# Substitutions in a minibinder against the putative esterase Ta0293

The target was the putative esterase Ta0293 from Thermoplasma acidophilum.

Target sequence: MFDGEDLKKIFAMDGFLRNIEFEVSYISEGSIEIKVPLKENLMRVGDIMNGGAIMAISDAIGGLTVMTYGSVINQVTVNFNTEFIRPIGTGPVIFRSSMVRIGKNIAYVDVAAIDGNGQLCSKSMGTYYIYR

Starting binder sequence: SSAAERLFAKAMALATTDEEKQGIREIEETYRLAEAGAPEEEVQRRLDALLKKYSGNLFLKFLHLQVVAILNQ

Modelled complex:
């Protein structure tokens, strides 16, 4: 099982993600879950979470999920798509990834964003090219 | 190379264990061999070995991935 502090260090190295407070629920092979307090810096006008922030957090978690596999040397995002199903107005927000399929050179990762009331608010699919 | 130097400096500033510090130094040493003109096959072999050695540490794996990306530019 991977250490949640590793994820903290990874986000801290990034110029954007370092500004995001979060708690790590777990990091396992093929799945990462974090809880993100809905702080002002993540909000847009209208008192809901910024869609760009949702996408950025989801993509970061998606790409790192591929890296939880020991045989993965490198990965790059080929495509990333987010469905904004319901506005997020109540935190903390749970971002949970699940490996949908990992093949020889392509991985598909699902990332869900769930609001503080337990409702599914966004669903993302990331496609990642894998270098072995 | 300045991107690589900034990467290693950030990683070392964030390291909290002897394993992490040693891993960063080993990855950096391999990068410097590549910079000095070591054969690509030797560099790749060393990077693969480090990936296996540190496969249980996501932070070091992430650093390794960034170094590979820099070397391929």
């Amino acid at each position: 099982m991977f250490d949640g502090e590793d994820l903290k260090k990874i986000f801290a190295m990034d110029g954007f993600l370092r500004n995001i407070e979060f708690e790590v629920s777990y990091i396992s092979e093929g799945s990462i879950e974090i809880k993100v307090p809905l702080k002002e810096n993540l909000m847009r006008v209208g008192d809901i979470m910024n869609g760009g922030a949702i996408m950025a957090i989801s993509d970061a978690i998606g790409g790192l999920t591929v890296m939880t596999y020991g045989s993965v040397i490198n990965q790059v995002t080929v495509n990333f798509n987010t469905e904004f199903i319901r506005p997020i107005g109540t935190g903390p927000v749970i971002f949970r990834s699940s490996m949908v399929r990992i093949g020889k050179n392509i991985a598909y990762v699902d990332v869900a964003a769930i609001d503080g009331n337990g409702q599914l608010c966004s669903k993302s699919m990331g496609t990642y090219y894998i270098y072995r | 190379s300045s991107a690589a130097e900034r990467l290693f400096a950030k990683a070392m500033a964030l390291a909290t264990t002897d394993e992490e510090k040693q891993g960063i130094r080993e990855i950096e040493e391999t990068y410097r061999l590549a910079e000095a003109g070591a054969p690509e096959e030797e560099v790749q072999r060393r990077l693969d070995a480090l990936l296996k050695k540190y496969s249980g540490n996501l932070f070091l794996k992430f650093l390794h991935l960034q170094v590979v990306a820099i070397l391929n530019q």

All structures and binding effects described here were predicted by computation, and none was measured.

## 1. A69->Q

The first candidate, A69->Q, scored above the starting design and became the template. In binder helix 4, alanine had only grazed the target's N74, whereas glutamine formed a hydrogen bond with it. A longer, polar side chain probably suited this stretch of target strand.

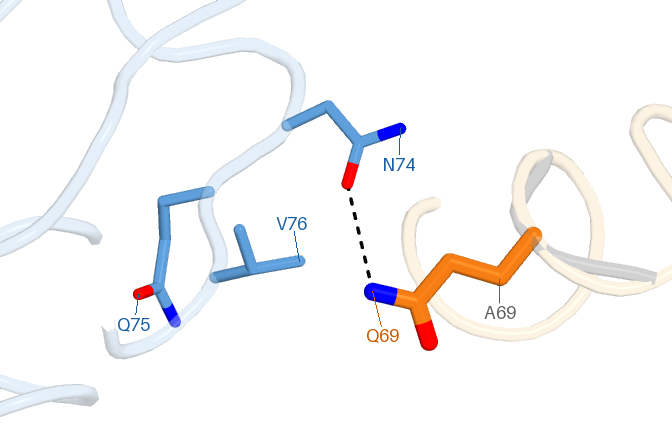
A69->Q, with the old side chain in gray, the new one in orange and target residues N74, Q75 and V76 in blue. Each close-up shows one of several predicted models, with close polar atoms joined by dashes; some don't hold up in repeat predictions, and the text doesn't count them.

## 2. K61->W

K61->W was expected to reduce affinity greatly and was dropped. The helix 4 lysine had rested against target M67 and hydrogen-bonded to the backbone of target M67 and Y69. The tryptophan variant could not be placed reliably on the target. Presumably a rigid, bulky ring could not replace a flexible amine reaching toward backbone carbonyls.

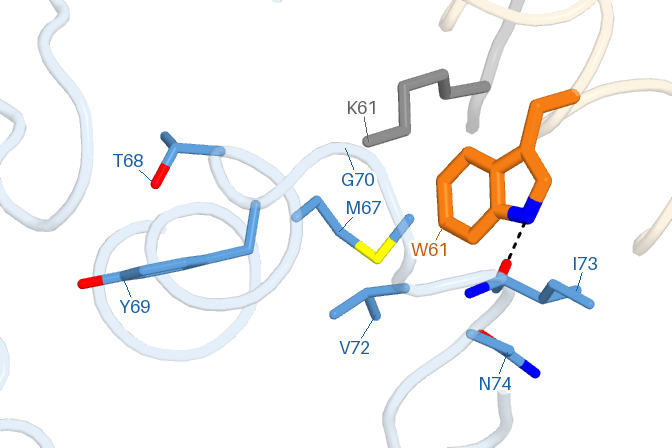
K61->W beside target residues including M67, Y69 and V72.

## 3. D18->E

D18->E left predicted binding about the same, and the template kept aspartate. Neither acid at this helix 2 position made lasting contact with the target. Elsewhere, binder K10 replaced L7 against target M13, to little apparent effect.

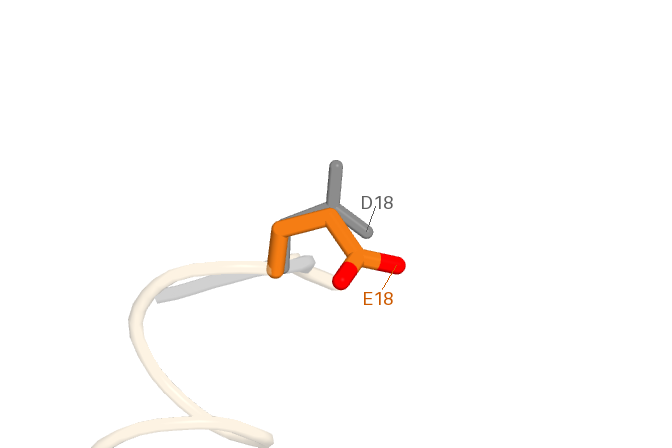
D18->E, with no target residue near enough to be drawn.

## 4. F62->E

F62->E was computed to be strongly unfavorable and was not kept. In helix 4, phenylalanine had covered target I10 and M13, but glutamate retained only I10. Binder L7 also lost target M13, and binder L58 lost target F2. The likely cost was placing a charge on a hydrophobic patch while removing the ring that had covered it.

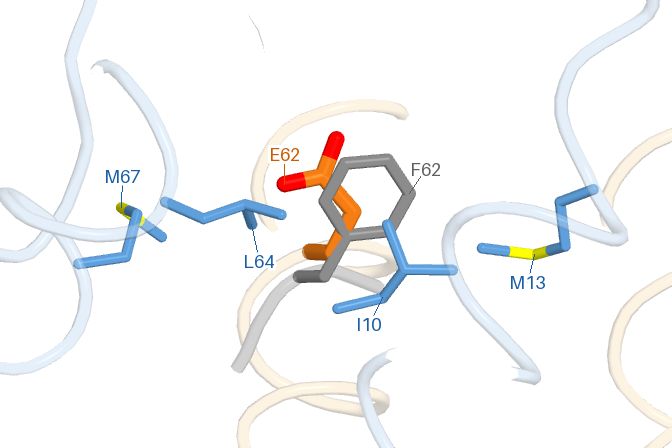
F62->E among target residues I10, M13, L64 and M67.

## 5. Q69->E

With Q69->E, the candidate scored level with the template, so glutamine stayed. Glutamate gave up the hydrogen bond to target N74 and only brushed target Q75, V76 and Y131. That bond alone therefore seemed insufficient to explain the advantage of glutamine over alanine.

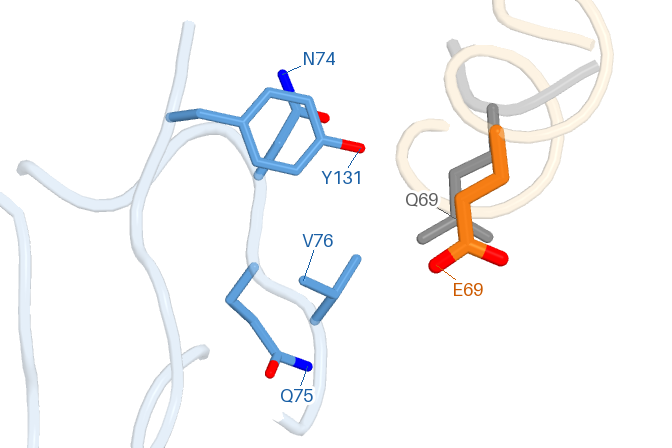
Q69->E near target residues N74, Q75, V76 and Y131.

## 6. F62->Y

F62->Y was computed to be neutral and was not adopted. Like phenylalanine, tyrosine lay against target I10 and M13, although binder L7 lost its contact with that methionine. Compared with the glutamate result, this suggested that the aromatic ring mattered and that an added hydroxyl was tolerated.

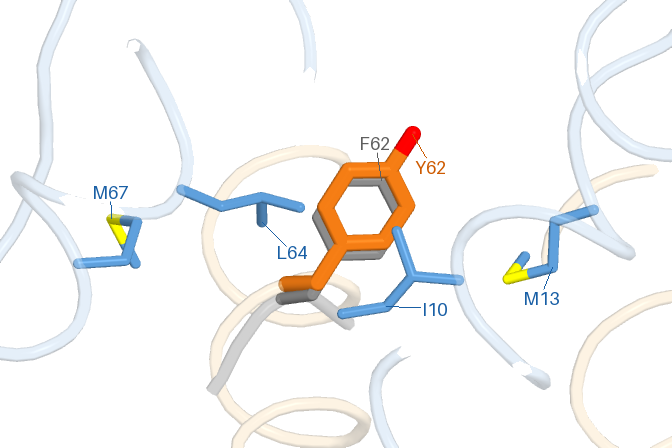
F62->Y with target residues I10, M13, L64 and M67.

## 7. F59->Y/F62->T

The double substitution F59->Y/F62->T gave a far poorer predicted binder and was discarded. In the template, F59 of helix 4 had touched target D6, K9 and M13, next to the patch under F62. No dependable model of the new complex emerged. Losing the ring at position 62 was a plausible cause, but neither substitution was tested alone.

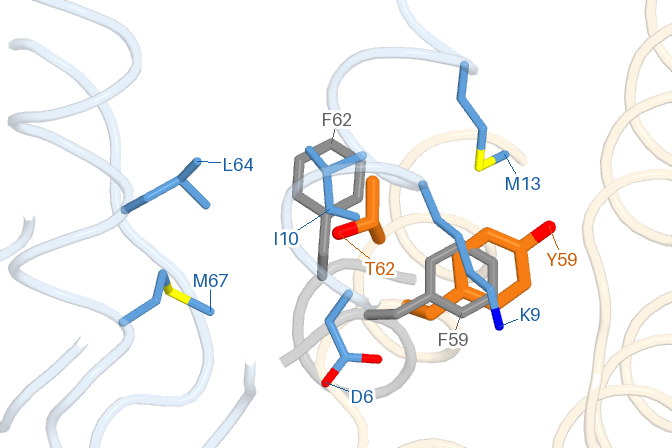
F59->Y/F62->T facing target residues including D6, K9, I10 and M13.

## 8. V68->H

V68->H was expected to leave affinity essentially unchanged, and valine remained in helix 4. Valine had scarcely reached target N74, while histidine hydrogen-bonded to it and leaned on target I73 and Y131. Binder T16 and E20, however, stopped packing against target K9. These losses, or the cost of stripping water from histidine, may have offset the gains.

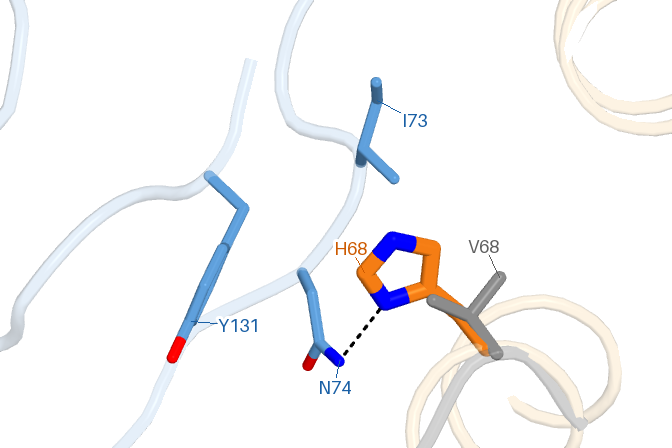
V68->H alongside target residues I73, N74 and Y131.

## 9. L14->S/L58->R

L14->S/L58->R scored far below the template and was set aside. Binder L14 in helix 1 had contacted target K9, A12 and M13, while L58 in helix 4 had nestled among target F2, D6, I10, I27 and M67. The new binding mode was too uncertain to describe. Arginine probably fitted that largely hydrophobic pocket badly, though the small, polar serine could also have contributed.

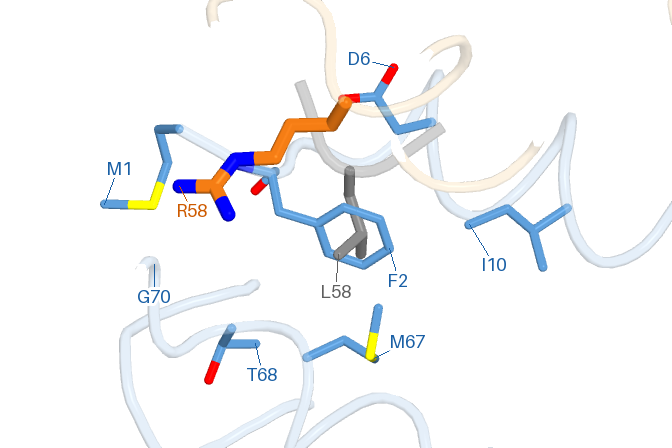
L58->R amid target residues including F2, D6, I10 and M67.

## 10. L65->N

Predicted binding hardly moved with L65->N, so the template retained leucine. In helix 4, asparagine preserved the packing against target M67 and N74 and added hydrogen bonds to target N74 and the Q75 backbone. Such bonds replace bonds to water, which may explain why they brought no net benefit.

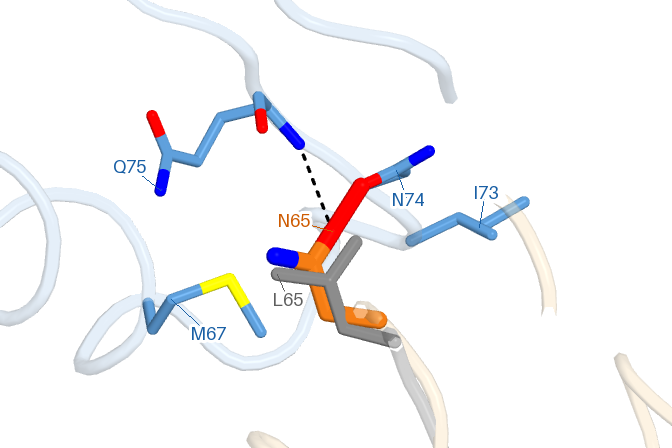
L65->N next to target residues M67, I73, N74 and Q75.

## 11. L14->M/F62->Y

L14->M/F62->Y was expected to reduce affinity and was not carried forward. Methionine kept the contacts with target K9 and A12, and tyrosine touched target I10 and M67, but both positions lost target M13. Binder K10 and A11 met that residue instead. Since F62->Y alone had been neutral, the penalty probably came from L14->M or from the combination.

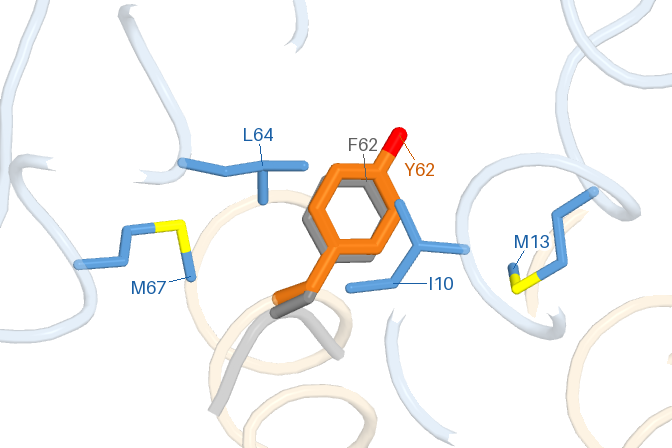
The F62->Y substitution of this pair, with target residues I10, M13, L64 and M67.

## 12. T16->Y

T16->Y produced a much poorer predicted binder, and threonine stayed. From a binder loop, threonine had both hydrogen-bonded to and packed against target K9. Tyrosine kept only the packing, while binder E20 lost its packing against K9 and binder L58 lost target F2. The ring may have carried its hydroxyl too far out to serve the same role.

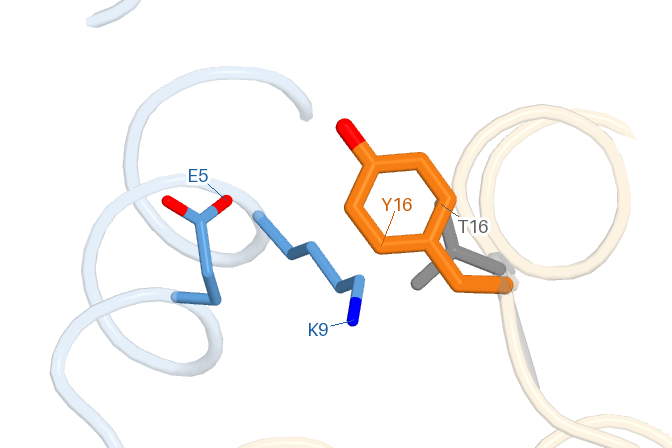
T16->Y close to target residues E5 and K9.

## 13. E20->D/S55->G

E20->D/S55->G was computed to be favorable and became the new template. In helix 2, aspartate kept glutamate's salt bridge to target K9 without packing against it, and remained near the like-charged target D6. In the loop, glycine only skimmed target F2, as serine had. The contacts did not explain the gain, and neither substitution could be credited separately.

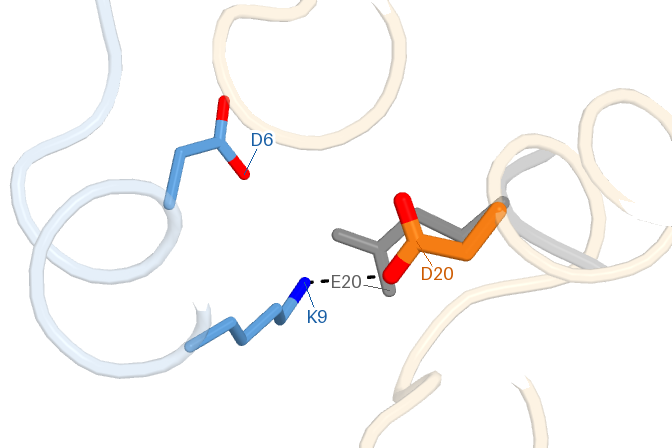
E20->D beside target residues D6 and K9.

## 14. L7->W/F62->Y

L7->W/F62->Y scored slightly below the new template and was not retained. In helix 1, tryptophan settled against target M13, which leucine had only lightly touched in this template, and tyrosine held target I10 and M13. Binder K10 and A11 also gained M13, but F59 lost it. Extra bulk may have rearranged the packing around this methionine without improving it.

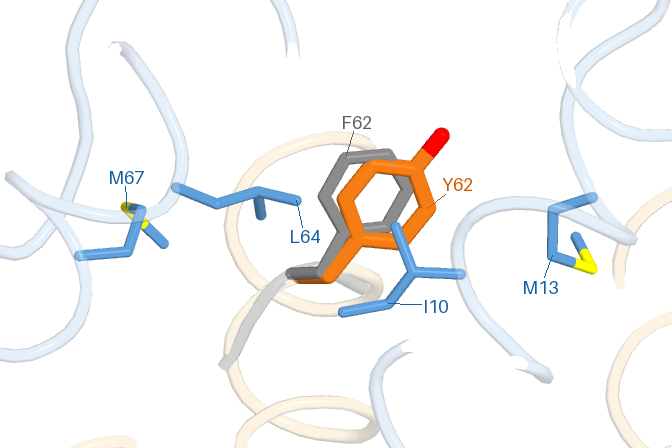
F62->Y in this candidate, shown with target residues I10, M13, L64 and M67.

## 15. L58->F

L58->F was expected to reduce affinity sharply, so leucine was kept. Phenylalanine still contacted target F2, D6, I10 and M67, but it exchanged target I27 for L64 and lost the backbone hydrogen bond to D6. Binder F59 also lost D6. The pocket apparently required a particular shape as well as hydrophobicity.

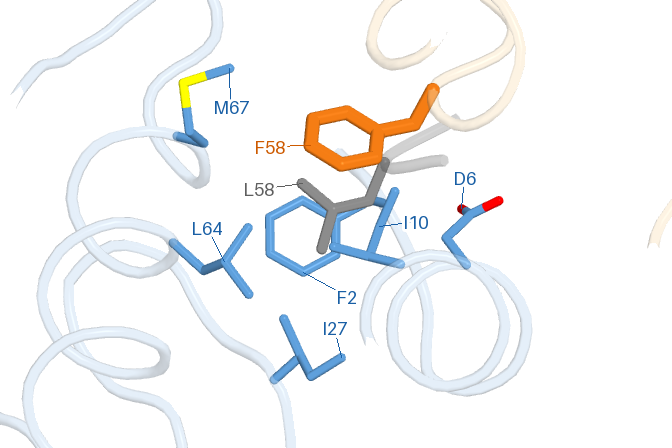
L58->F among target residues F2, D6, I10, I27, L64 and M67.

## 16. F62->Y

On the updated template, F62->Y was again computed to be neutral, and phenylalanine remained. Either ring covered target I10 and M13. Binder K10 gained target M13 and binder L14 regained target K9, while binder Q69 lost its hydrogen bond to target N74. The result suggested that the slight penalty in candidate 14 involved L7->W.

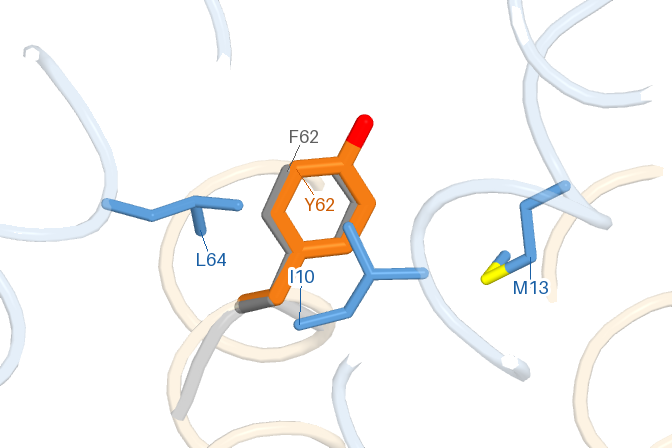
F62->Y near target residues I10, M13 and L64.

## 17. L65->G

L65->G was expected to enhance affinity and was adopted. Leucine's packing against target M67 and N74 gave way to a backbone hydrogen bond to N74. Binder K61 gained a hydrogen bond to the backbone of target V72, and binder V68 replaced L51 against target I73. Glycine usually destabilizes a helix, but here it may have let helix 4 approach the target strand more closely than leucine or asparagine allowed.

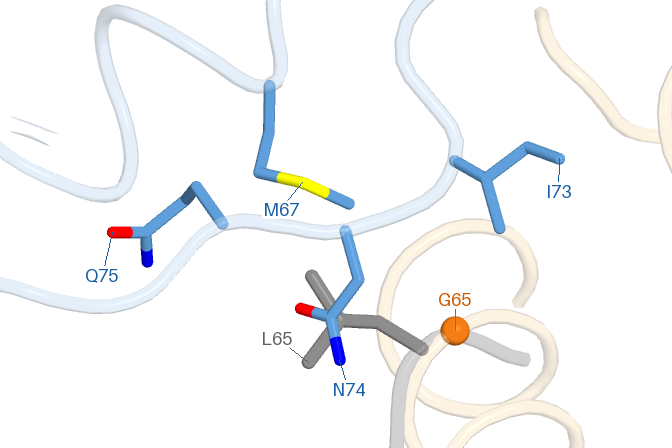
L65->G facing target residues M67, I73, N74 and Q75.

## The final design and what the target favored

Candidate 17 was the best overall. It carried E20->D/S55->G/L65->G/A69->Q and was a far better predicted binder than the starting design, with a confidently modelled interface.

Final binder sequence: SSAAERLFAKAMALATTDEDKQGIREIEETYRLAEAGAPEEEVQRRLDALLKKYGGNLFLKFLHGQVVQILNQ

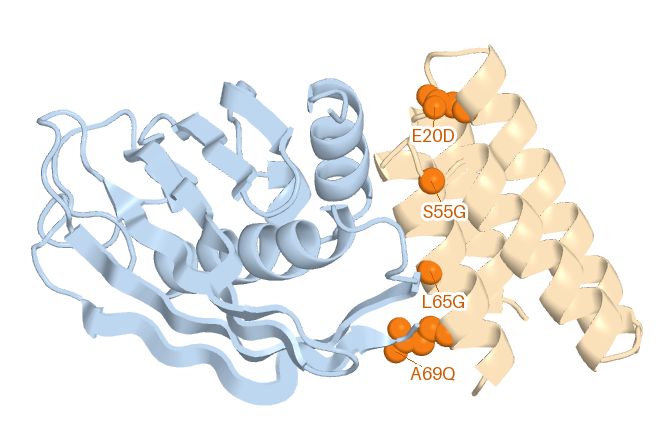
The whole final complex, with the target in pale blue, the binder in pale orange and side chains differing from the start as orange spheres.

The predictions favored a hydrophobic center on binder helix 4. Leucine at 58 filled the pocket lined by target F2, I10, I27 and M67, and phenylalanine or tyrosine at 62 covered target I10 and M13. Binder F59, L14 and L7 completed the packing around M13, although these were only varied in paired substitutions.

Around that center, the favored binder had lysine at 61 to reach the target backbone, threonine at 16 to hydrogen-bond to target K9, and an acid at 20 to pair with the same lysine. Near target N74, the predictions preferred glycine at binder position 65 and a long polar residue, glutamine or glutamate, at 69.

They argued against glutamate at binder position 62, against the aromatic replacements tried at 16, 58 and 61, and, less directly, against a charge at 58. Added side-chain hydrogen bonds at 65 or 68 brought no predicted advantage, so fit appeared to matter more than simply adding contacts.